Interviewer: The target is DNA replication complex GINS protein PSF2 from Batrachochytrium dendrobatidis.

Target sequence: MDALVTSEFLAENEPIFILPKESMDKLCLATATYGPFRPLFRTSVPLWLALAFKSKDKCTIVPPEWMDPTSLQDMMTQEKMHAEFSALPFHYIEIATALLESASDDIPHAEFIRQVFCDLKEIRETKIRAGMGALDGQYLQMNHLGSVELETIRSTFSTAFNTLRGFS

Starting minibinder: SPDRAELASLVQRLAHAMQRYEALEQELREGEEPDEEAARRAARLFAEMTRLARQIARVQRRMRRISKRQVDRVFGGDD

The two are predicted to dock like this:
Amino acid sequence: MDALVTSEFLAENEPIFILPKESMDKLCLATATYGPFRPLFRTSVPLWLALAFKSKDKCTIVPPEWMDPTSLQDMMTQEKMHAEFSALPFHYIEIATALLESASDDIPHAEFIRQVFCDLKEIRETKIRAGMGALDGQYLQMNHLGSVELETIRSTFSTAFNTLRGFS
Amino acid sequence: SPDRAELASLVQRLAHAMQRYEALEQELREGEEPDEEAARRAARLFAEMTRLARQIARVQRRMRRISKRQVDRVFGGDD
Repeated sequence: MDALVTSEFLAENEPIFILPKESMDKLCLATATYGPFRPLFRTSVPLWLALAFKSKDKCTIVPPEWMDPTSLQDMMTQEKMHAEFSALPFHYIEIATALLESASDDIPHAEFIRQVFCDLKEIRETKIRAGMGALDGQYLQMNHLGSVELETIRSTFSTAFNTLRGFS
Repeated sequence: SPDRAELASLVQRLAHAMQRYEALEQELREGEEPDEEAARRAARLFAEMTRLARQIARVQRRMRRISKRQVDRVFGGDD
């Protein structure tokens, strides 16, 4: 019953680089095989696994390249100037929220970044409301909602397809 | 791995539904006259895609829960 696809669930599949604190042989898990893990070498893992490592103090999170003050300020300027959505990953707000909540000590300028993401969330919500505006009628509103739902379906498909490929 | 087999089946079904939906959507965009029957078929396909995506998410959540337990055992030791 609570198996609805959510942005948070999809965000948890997003690849994140970590720096392991200890050497560890590969983990053969139900979802995929990850690793091996070596200090000094970045390893790409899904966000949920990165957070699991971080919660046990087994890694340092490598912030995504887009998660720095200069890049985010540029993106905020672009978001204000343009009606279309930015090129950021579809679930970037959810990814950033999870990292700031669980790994802020690994994120340079975390408090500034937190504020920028609050501003980005507001801008993005305003664009969604404008795209769904009452003056445009039900036709435009349904097309905008359908596009978001279709993108959610596409993301779900891609994630599942990659899971199956990882088992090959 | 029953979960992997279930996931593969669902992914194949979703791929098929998405392919059909895209073809029908293109037909609706290019049509000169309203085609309510095609629009109703597209809506039914979209609903089916939504149902399949939910089923895929359920399987993936189950696999993730198993993986999280495996990770807990690796990090938790003898508890």

Designer: Every structure and binding outcome here is predicted from modeled complexes, not measured.

Interviewer: In the binder's first helix, Ala15 rests against target Phe157. How would you classify p.Ala15Val?

Designer: Predicted neutral, so the parent stays. Valine meets the same ring, while binder Val11 and Met18 lose some packing. The extra bulk seems to buy nothing.

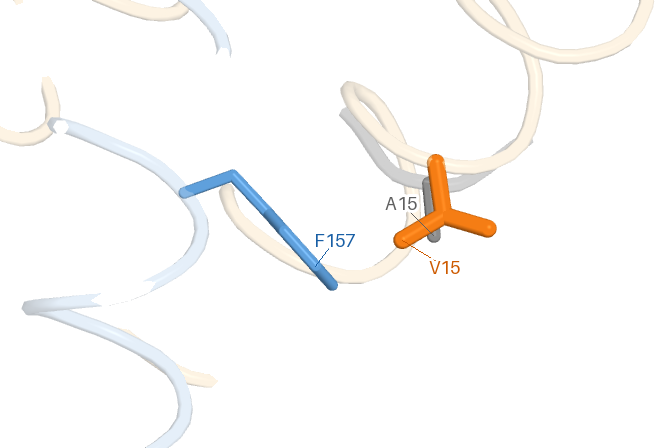
Binder edit p.Ala15Val beside target Phe157, with the old side chain gray, the new one orange and target residues blue. Only one of the repeated predictions is pictured each time, with dashes for its possible hydrogen bonds; some don't hold up in repeat predictions, and the text doesn't count them.

Interviewer: Lys68, in the second helix, lies against target Trp48. How would a binder carrying p.Lys68Gly fare?

Designer: Likely on par with the parent, which stays. Glycine makes no steady contact, and binder Arg64 loses its hydrogen bond to the backbone of target Phe9. Apparently this lysine contributes little.

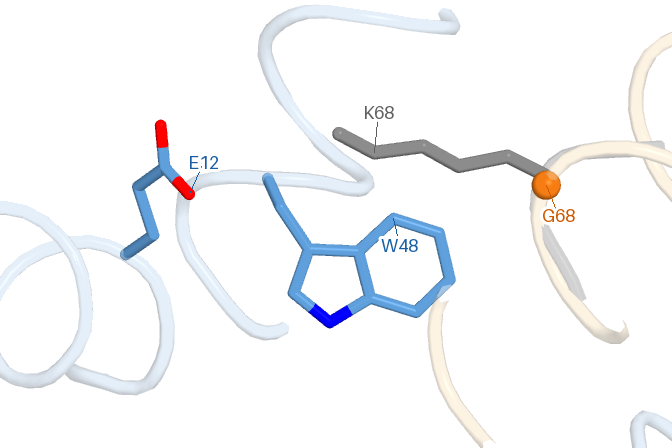
Edit p.Lys68Gly with target Glu12 and Trp48.

Interviewer: First-helix Val11 touches target Phe157, Ala160 and Leu164. Second-helix Gln70 touches target Leu29 and hydrogen-bonds to the Ala30 backbone. Should p.Val11Ala with p.Gln70His worry me?

Designer: No, predicted binding holds steady, and neither edit is kept. Alanine reaches only Phe157, and histidine retains Leu29 without the hydrogen bond. The contacts don't explain why those losses are tolerated.

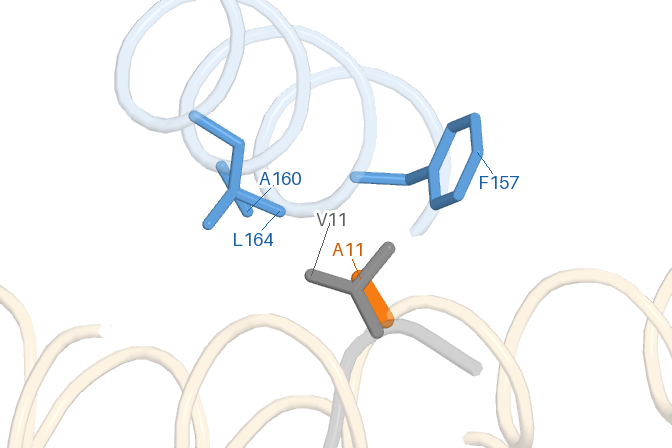
Edit p.Val11Ala with target Phe157, Ala160 and Leu164.

Interviewer: Along the second helix, Ala57 touches target Val5, and Val71 touches target Leu29 and Leu49. What's your call on p.Ala57Leu with p.Val71Phe?

Designer: Affinity-enhancing in the prediction, making this the new parent. Leu57 packs against target Thr6, Phe9, Leu10 and Thr156. Phe71 reaches target Leu27, Leu49, Ala52, Phe53 and Lys56. Larger hydrophobic side chains plausibly fill space the small ones leave open, though neither edit can be credited alone.

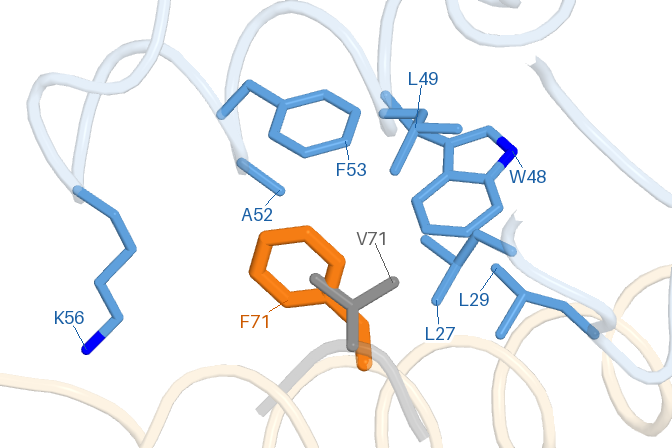
Edit p.Val71Phe with target Leu27, Leu29, Leu49, Ala52, Phe53 and Lys56.

Interviewer: Binder Lys68 still leans on target Trp48. How would p.Lys68Ser compare?

Designer: Probably level with the parent, so it isn't adopted. Serine only grazes Trp48, and binder Arg64 stops packing against target Glu12. As with glycine, the lysine's packing looks dispensable.

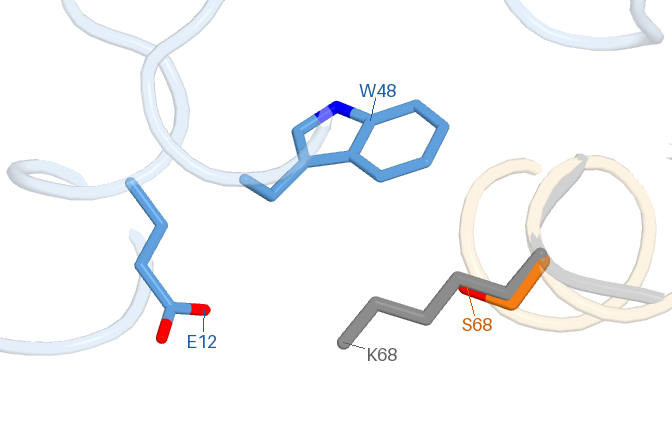
Edit p.Lys68Ser with target Glu12 and Trp48.

Interviewer: Phe75, late in the second helix, contacts target Met24, Leu27, Phe53 and Lys58. Asp79, in the binder's tail, brushes target Lys56. Could p.Phe75Ile with p.Asp79Gln wreck binding?

Designer: No, they seem to leave modeled binding alone, and the parent stands. Isoleucine trades the ring's contacts for Lys56, and glutamine finds no lasting partner. Why losing that aromatic packing costs so little is unclear.

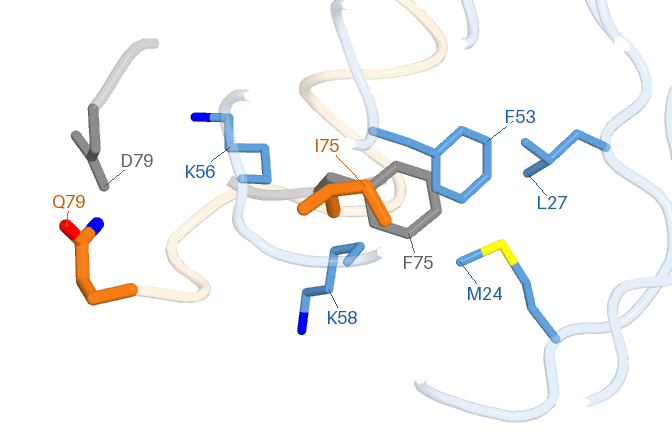
Edits p.Phe75Ile and p.Asp79Gln with target Met24, Leu27, Phe53, Lys56 and Lys58.

Interviewer: Phe46, early in the second helix, sits against target Glu149, Leu150 and Ile153. Where does p.Phe46Tyr fall?

Designer: Computed as neutral, and not kept. Tyrosine retains Leu150 and hydrogen-bonds to the backbone of target Gly146. The new bond may simply offset the lost packing.

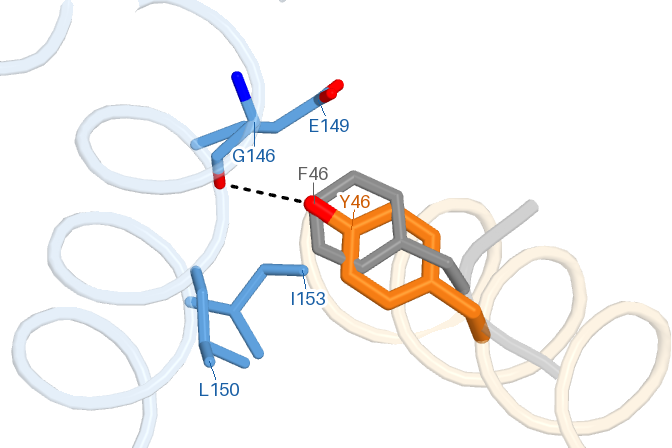
Edit p.Phe46Tyr with target Gly146, Glu149, Leu150 and Ile153.

Interviewer: Second-helix Arg54 touches target Met1. What if the binder carried p.Arg54Leu?

Designer: It would likely match the parent, which remains. Leucine touches Met1 too, suggesting that this contact needs no positive charge.

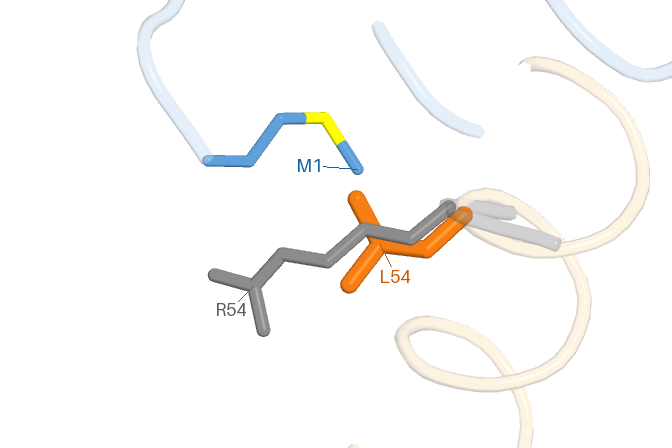
Edit p.Arg54Leu with target Met1.

Interviewer: Nearby, binder Thr50 skims target Met1 and Ile153, while Arg54 rests on that methionine. Is p.Thr50Leu with p.Arg54Phe a concern?

Designer: No, binding is expected to stay about the same, so both are set aside. Leu50 packs against Ile153, as binder Met18 now does, and Phe54 meets Met1. Extra hydrophobic surface here seems to go unrewarded.

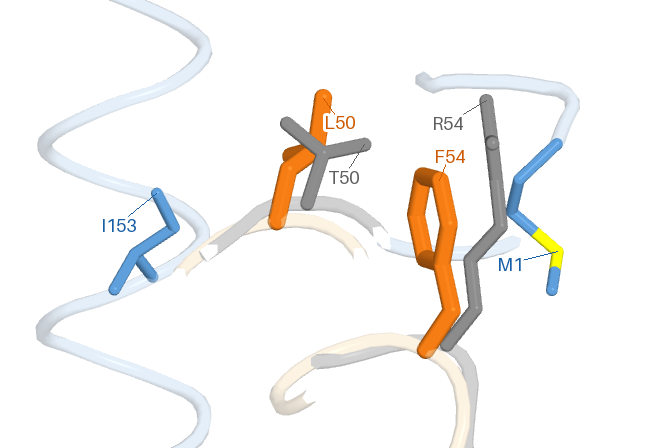
Edits p.Thr50Leu and p.Arg54Phe with target Met1 and Ile153.

Interviewer: Second-helix Ile66 contacts Ala30 in a target loop. How does p.Ile66Lys rate?

Designer: Neutral by prediction, leaving the parent unchanged. Lysine also contacts Ala30. Its carbon chain can probably provide that modest packing while its charge stays in water.

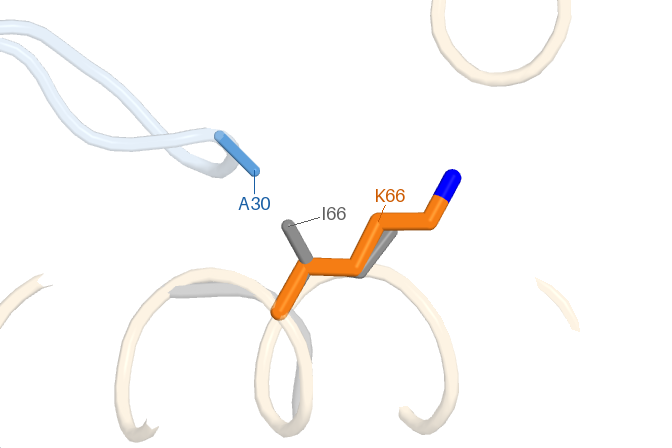
Edit p.Ile66Lys with target Ala30.

Interviewer: First-helix Ala8 touches target Leu164. How would the binder do with p.Ala8Ile?

Designer: Likely about as well as the parent, so alanine stays. Isoleucine finds only the same leucine, and binder Leu7 loses target Ala160. There may be no further space worth filling.

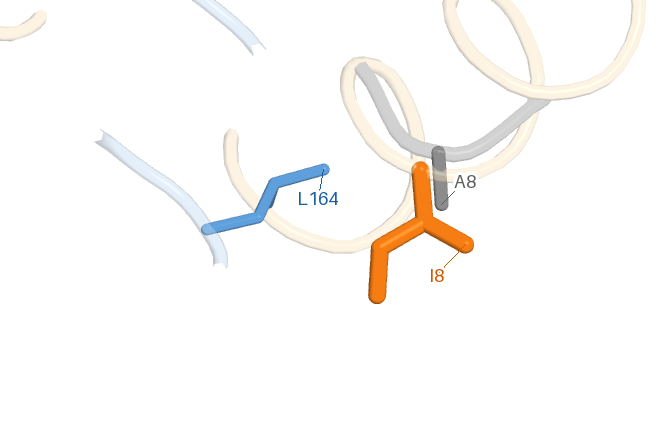
Edit p.Ala8Ile with target Leu164.

Interviewer: Second-helix Arg64 packs against target Phe9, Glu12 and Trp48, hydrogen-bonds to the Phe9 backbone and forms a salt bridge with Glu12. Should I be nervous about p.Arg64Gln?

Designer: No, predicted binding improves, and this becomes the parent. Glutamine keeps Phe9 and Trp48 and hydrogen-bonds to target Glu12 and Asn13. Binder Lys68 takes over the salt bridge, although Leu57 loses target Leu10. A shorter, uncharged amide may fit this polar spot more comfortably.

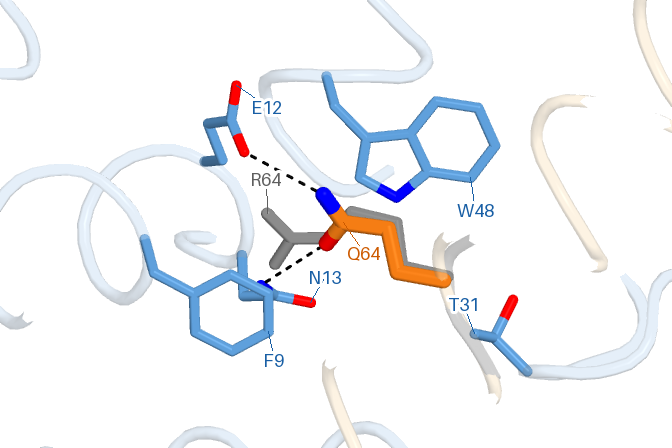
Edit p.Arg64Gln with target Phe9, Glu12, Asn13, Thr31 and Trp48.

Interviewer: First-helix Met18 touches target Arg154 and Phe157. Second-helix Ser67 touches target Leu29, Thr31 and Trp48, hydrogen-bonding to Thr31 and the backbone of Ala30 and Thr31. Classify p.Met18Tyr with p.Ser67Trp.

Designer: Strongly affinity-reducing in the prediction, so the parent stays. The variant has no reliably modeled binding position, leaving no new contacts to read. Tryptophan could crowd the loop that serine fits against and forfeit its hydroxyl bonding, but the tyrosine may also be responsible.

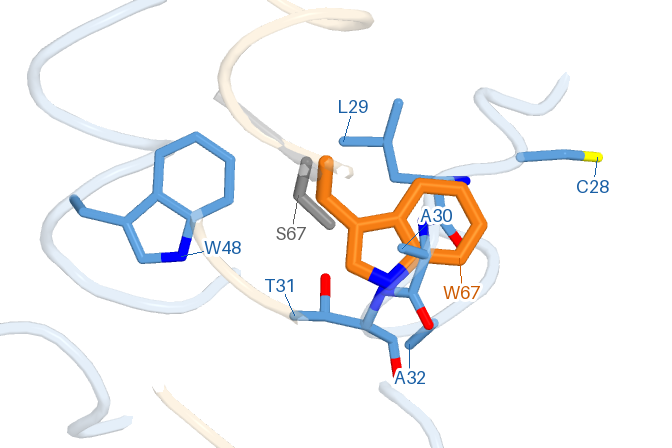
Edit p.Ser67Trp, laid onto the parent's pose, with target Leu29, Ala30, Thr31 and Trp48.

Interviewer: In the second helix, Phe46 covers target Gly146, Glu149, Leu150 and Ile153, and Met63 touches target Thr31. How would p.Phe46Pro with p.Met63Ile fare?

Designer: Likely worse than the parent, so neither goes forward. Pro46 contacts only target Leu145, which binder Tyr21 and Met49 now also meet. Ile63 touches target Ala30 and Thr31. Binder Glu22 loses its salt bridge to target Arg154, and Gln64 loses its hydrogen bonds. Proline removes the ring and may distort the helix, though its effect isn't isolated.

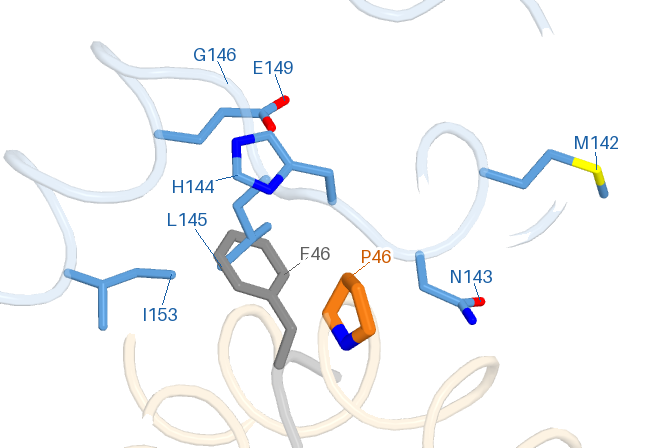
Edit p.Phe46Pro with target Leu145, Gly146, Glu149 and Ile153.

Interviewer: Second-helix Gln60 touches target Phe9 and Ala160 and hydrogen-bonds to Thr163. Binder Lys68 has target Trp48 and the Glu12 salt bridge. Do p.Gln60Met and p.Lys68Leu put binding at risk?

Designer: No, they are predicted to strengthen it, and both join the parent. Met60 packs against target Phe9, Thr159 and Ala160, while Leu68 keeps Trp48. The hydrogen bond and salt bridge go, but nonpolar side chains may bury more readily against these aromatics. Either edit, or both, could account for the gain.

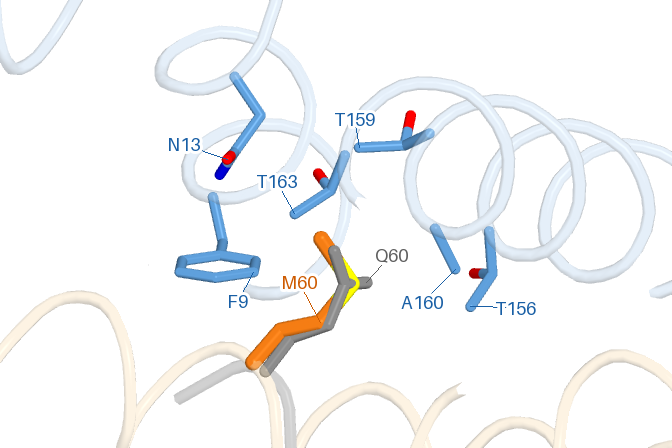
Edit p.Gln60Met with target Phe9, Thr159, Ala160 and Thr163.

Interviewer: Second-helix Met49 packs against target Ile153, and Thr50 lightly touches target Glu149 and Ile153. What's the verdict on p.Met49Arg with p.Thr50His?

Designer: Predicted to reduce affinity, so the parent is retained. Arg49 only skims target Leu150 and Ile153, and His50 also makes just glancing contact. Binder Leu14, Met18 and Tyr21 lose target Ile153, Arg154 and Leu150 respectively, though Met18 gains Ile153. A charge probably suits this hydrophobic patch poorly, but histidine may share the blame.

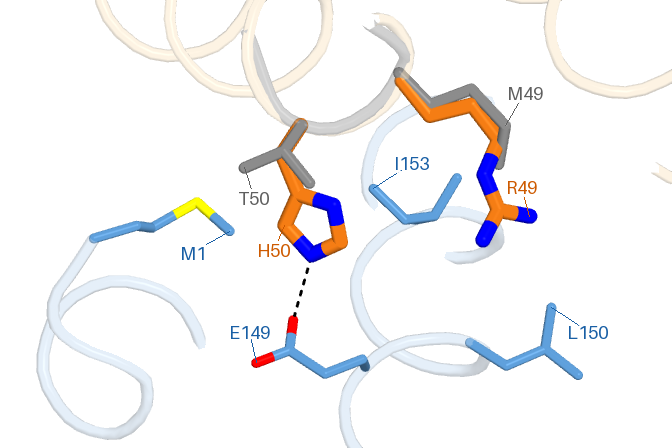
Edits p.Met49Arg and p.Thr50His with target Met1, Glu149, Leu150 and Ile153.

Interviewer: Which design comes out best overall?

Designer: The one carrying p.Ala57Leu, p.Gln60Met, p.Arg64Gln, p.Lys68Leu and p.Val71Phe. It is predicted to bind far better than the start, with a confidently modeled interface.

Final sequence: SPDRAELASLVQRLAHAMQRYEALEQELREGEEPDEEAARRAARLFAEMTRLARQILRVMRRMQRISLRQFDRVFGGDD

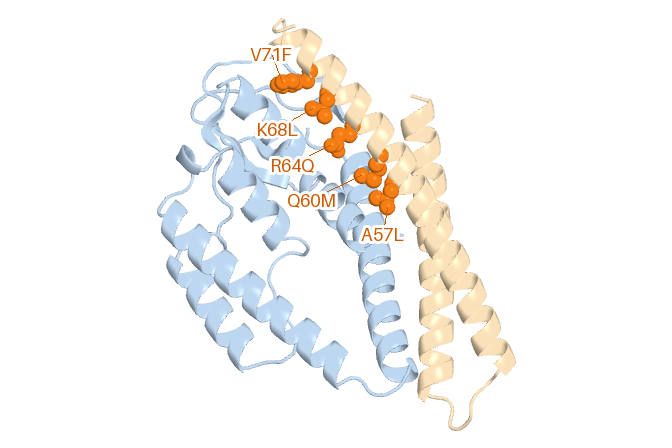
The final complex, with the target pale blue, the binder pale orange and side chains that differ from the start as orange spheres.

Interviewer: What does this target want from a binder?

Designer: The predictions favor substantial hydrophobic side chains along the binder's second helix: leucine at 57 and methionine at 60 around target Phe9, leucine at 68 against target Trp48, and phenylalanine at 71 by target Leu49 and Phe53. These arrive in pairs, so their individual worth is uncertain. The clearest single preference is glutamine over arginine at binder position 64, facing target Glu12 and Asn13.

They also favor keeping a small hydrogen-bonding serine at binder position 67, an aromatic at 46 and methionine at 49. The first helix supplies nonpolar packing along target Ile153, Phe157 and Leu164, plus a salt bridge from Glu22 to target Arg154. The swaps at binder positions 8, 15, 54 and 66 make little difference.

Avoid the combinations predicted to weaken binding: proline at 46 with isoleucine at 63, arginine at 49 with histidine at 50, and especially bulky aromatics at 18 and 67 together.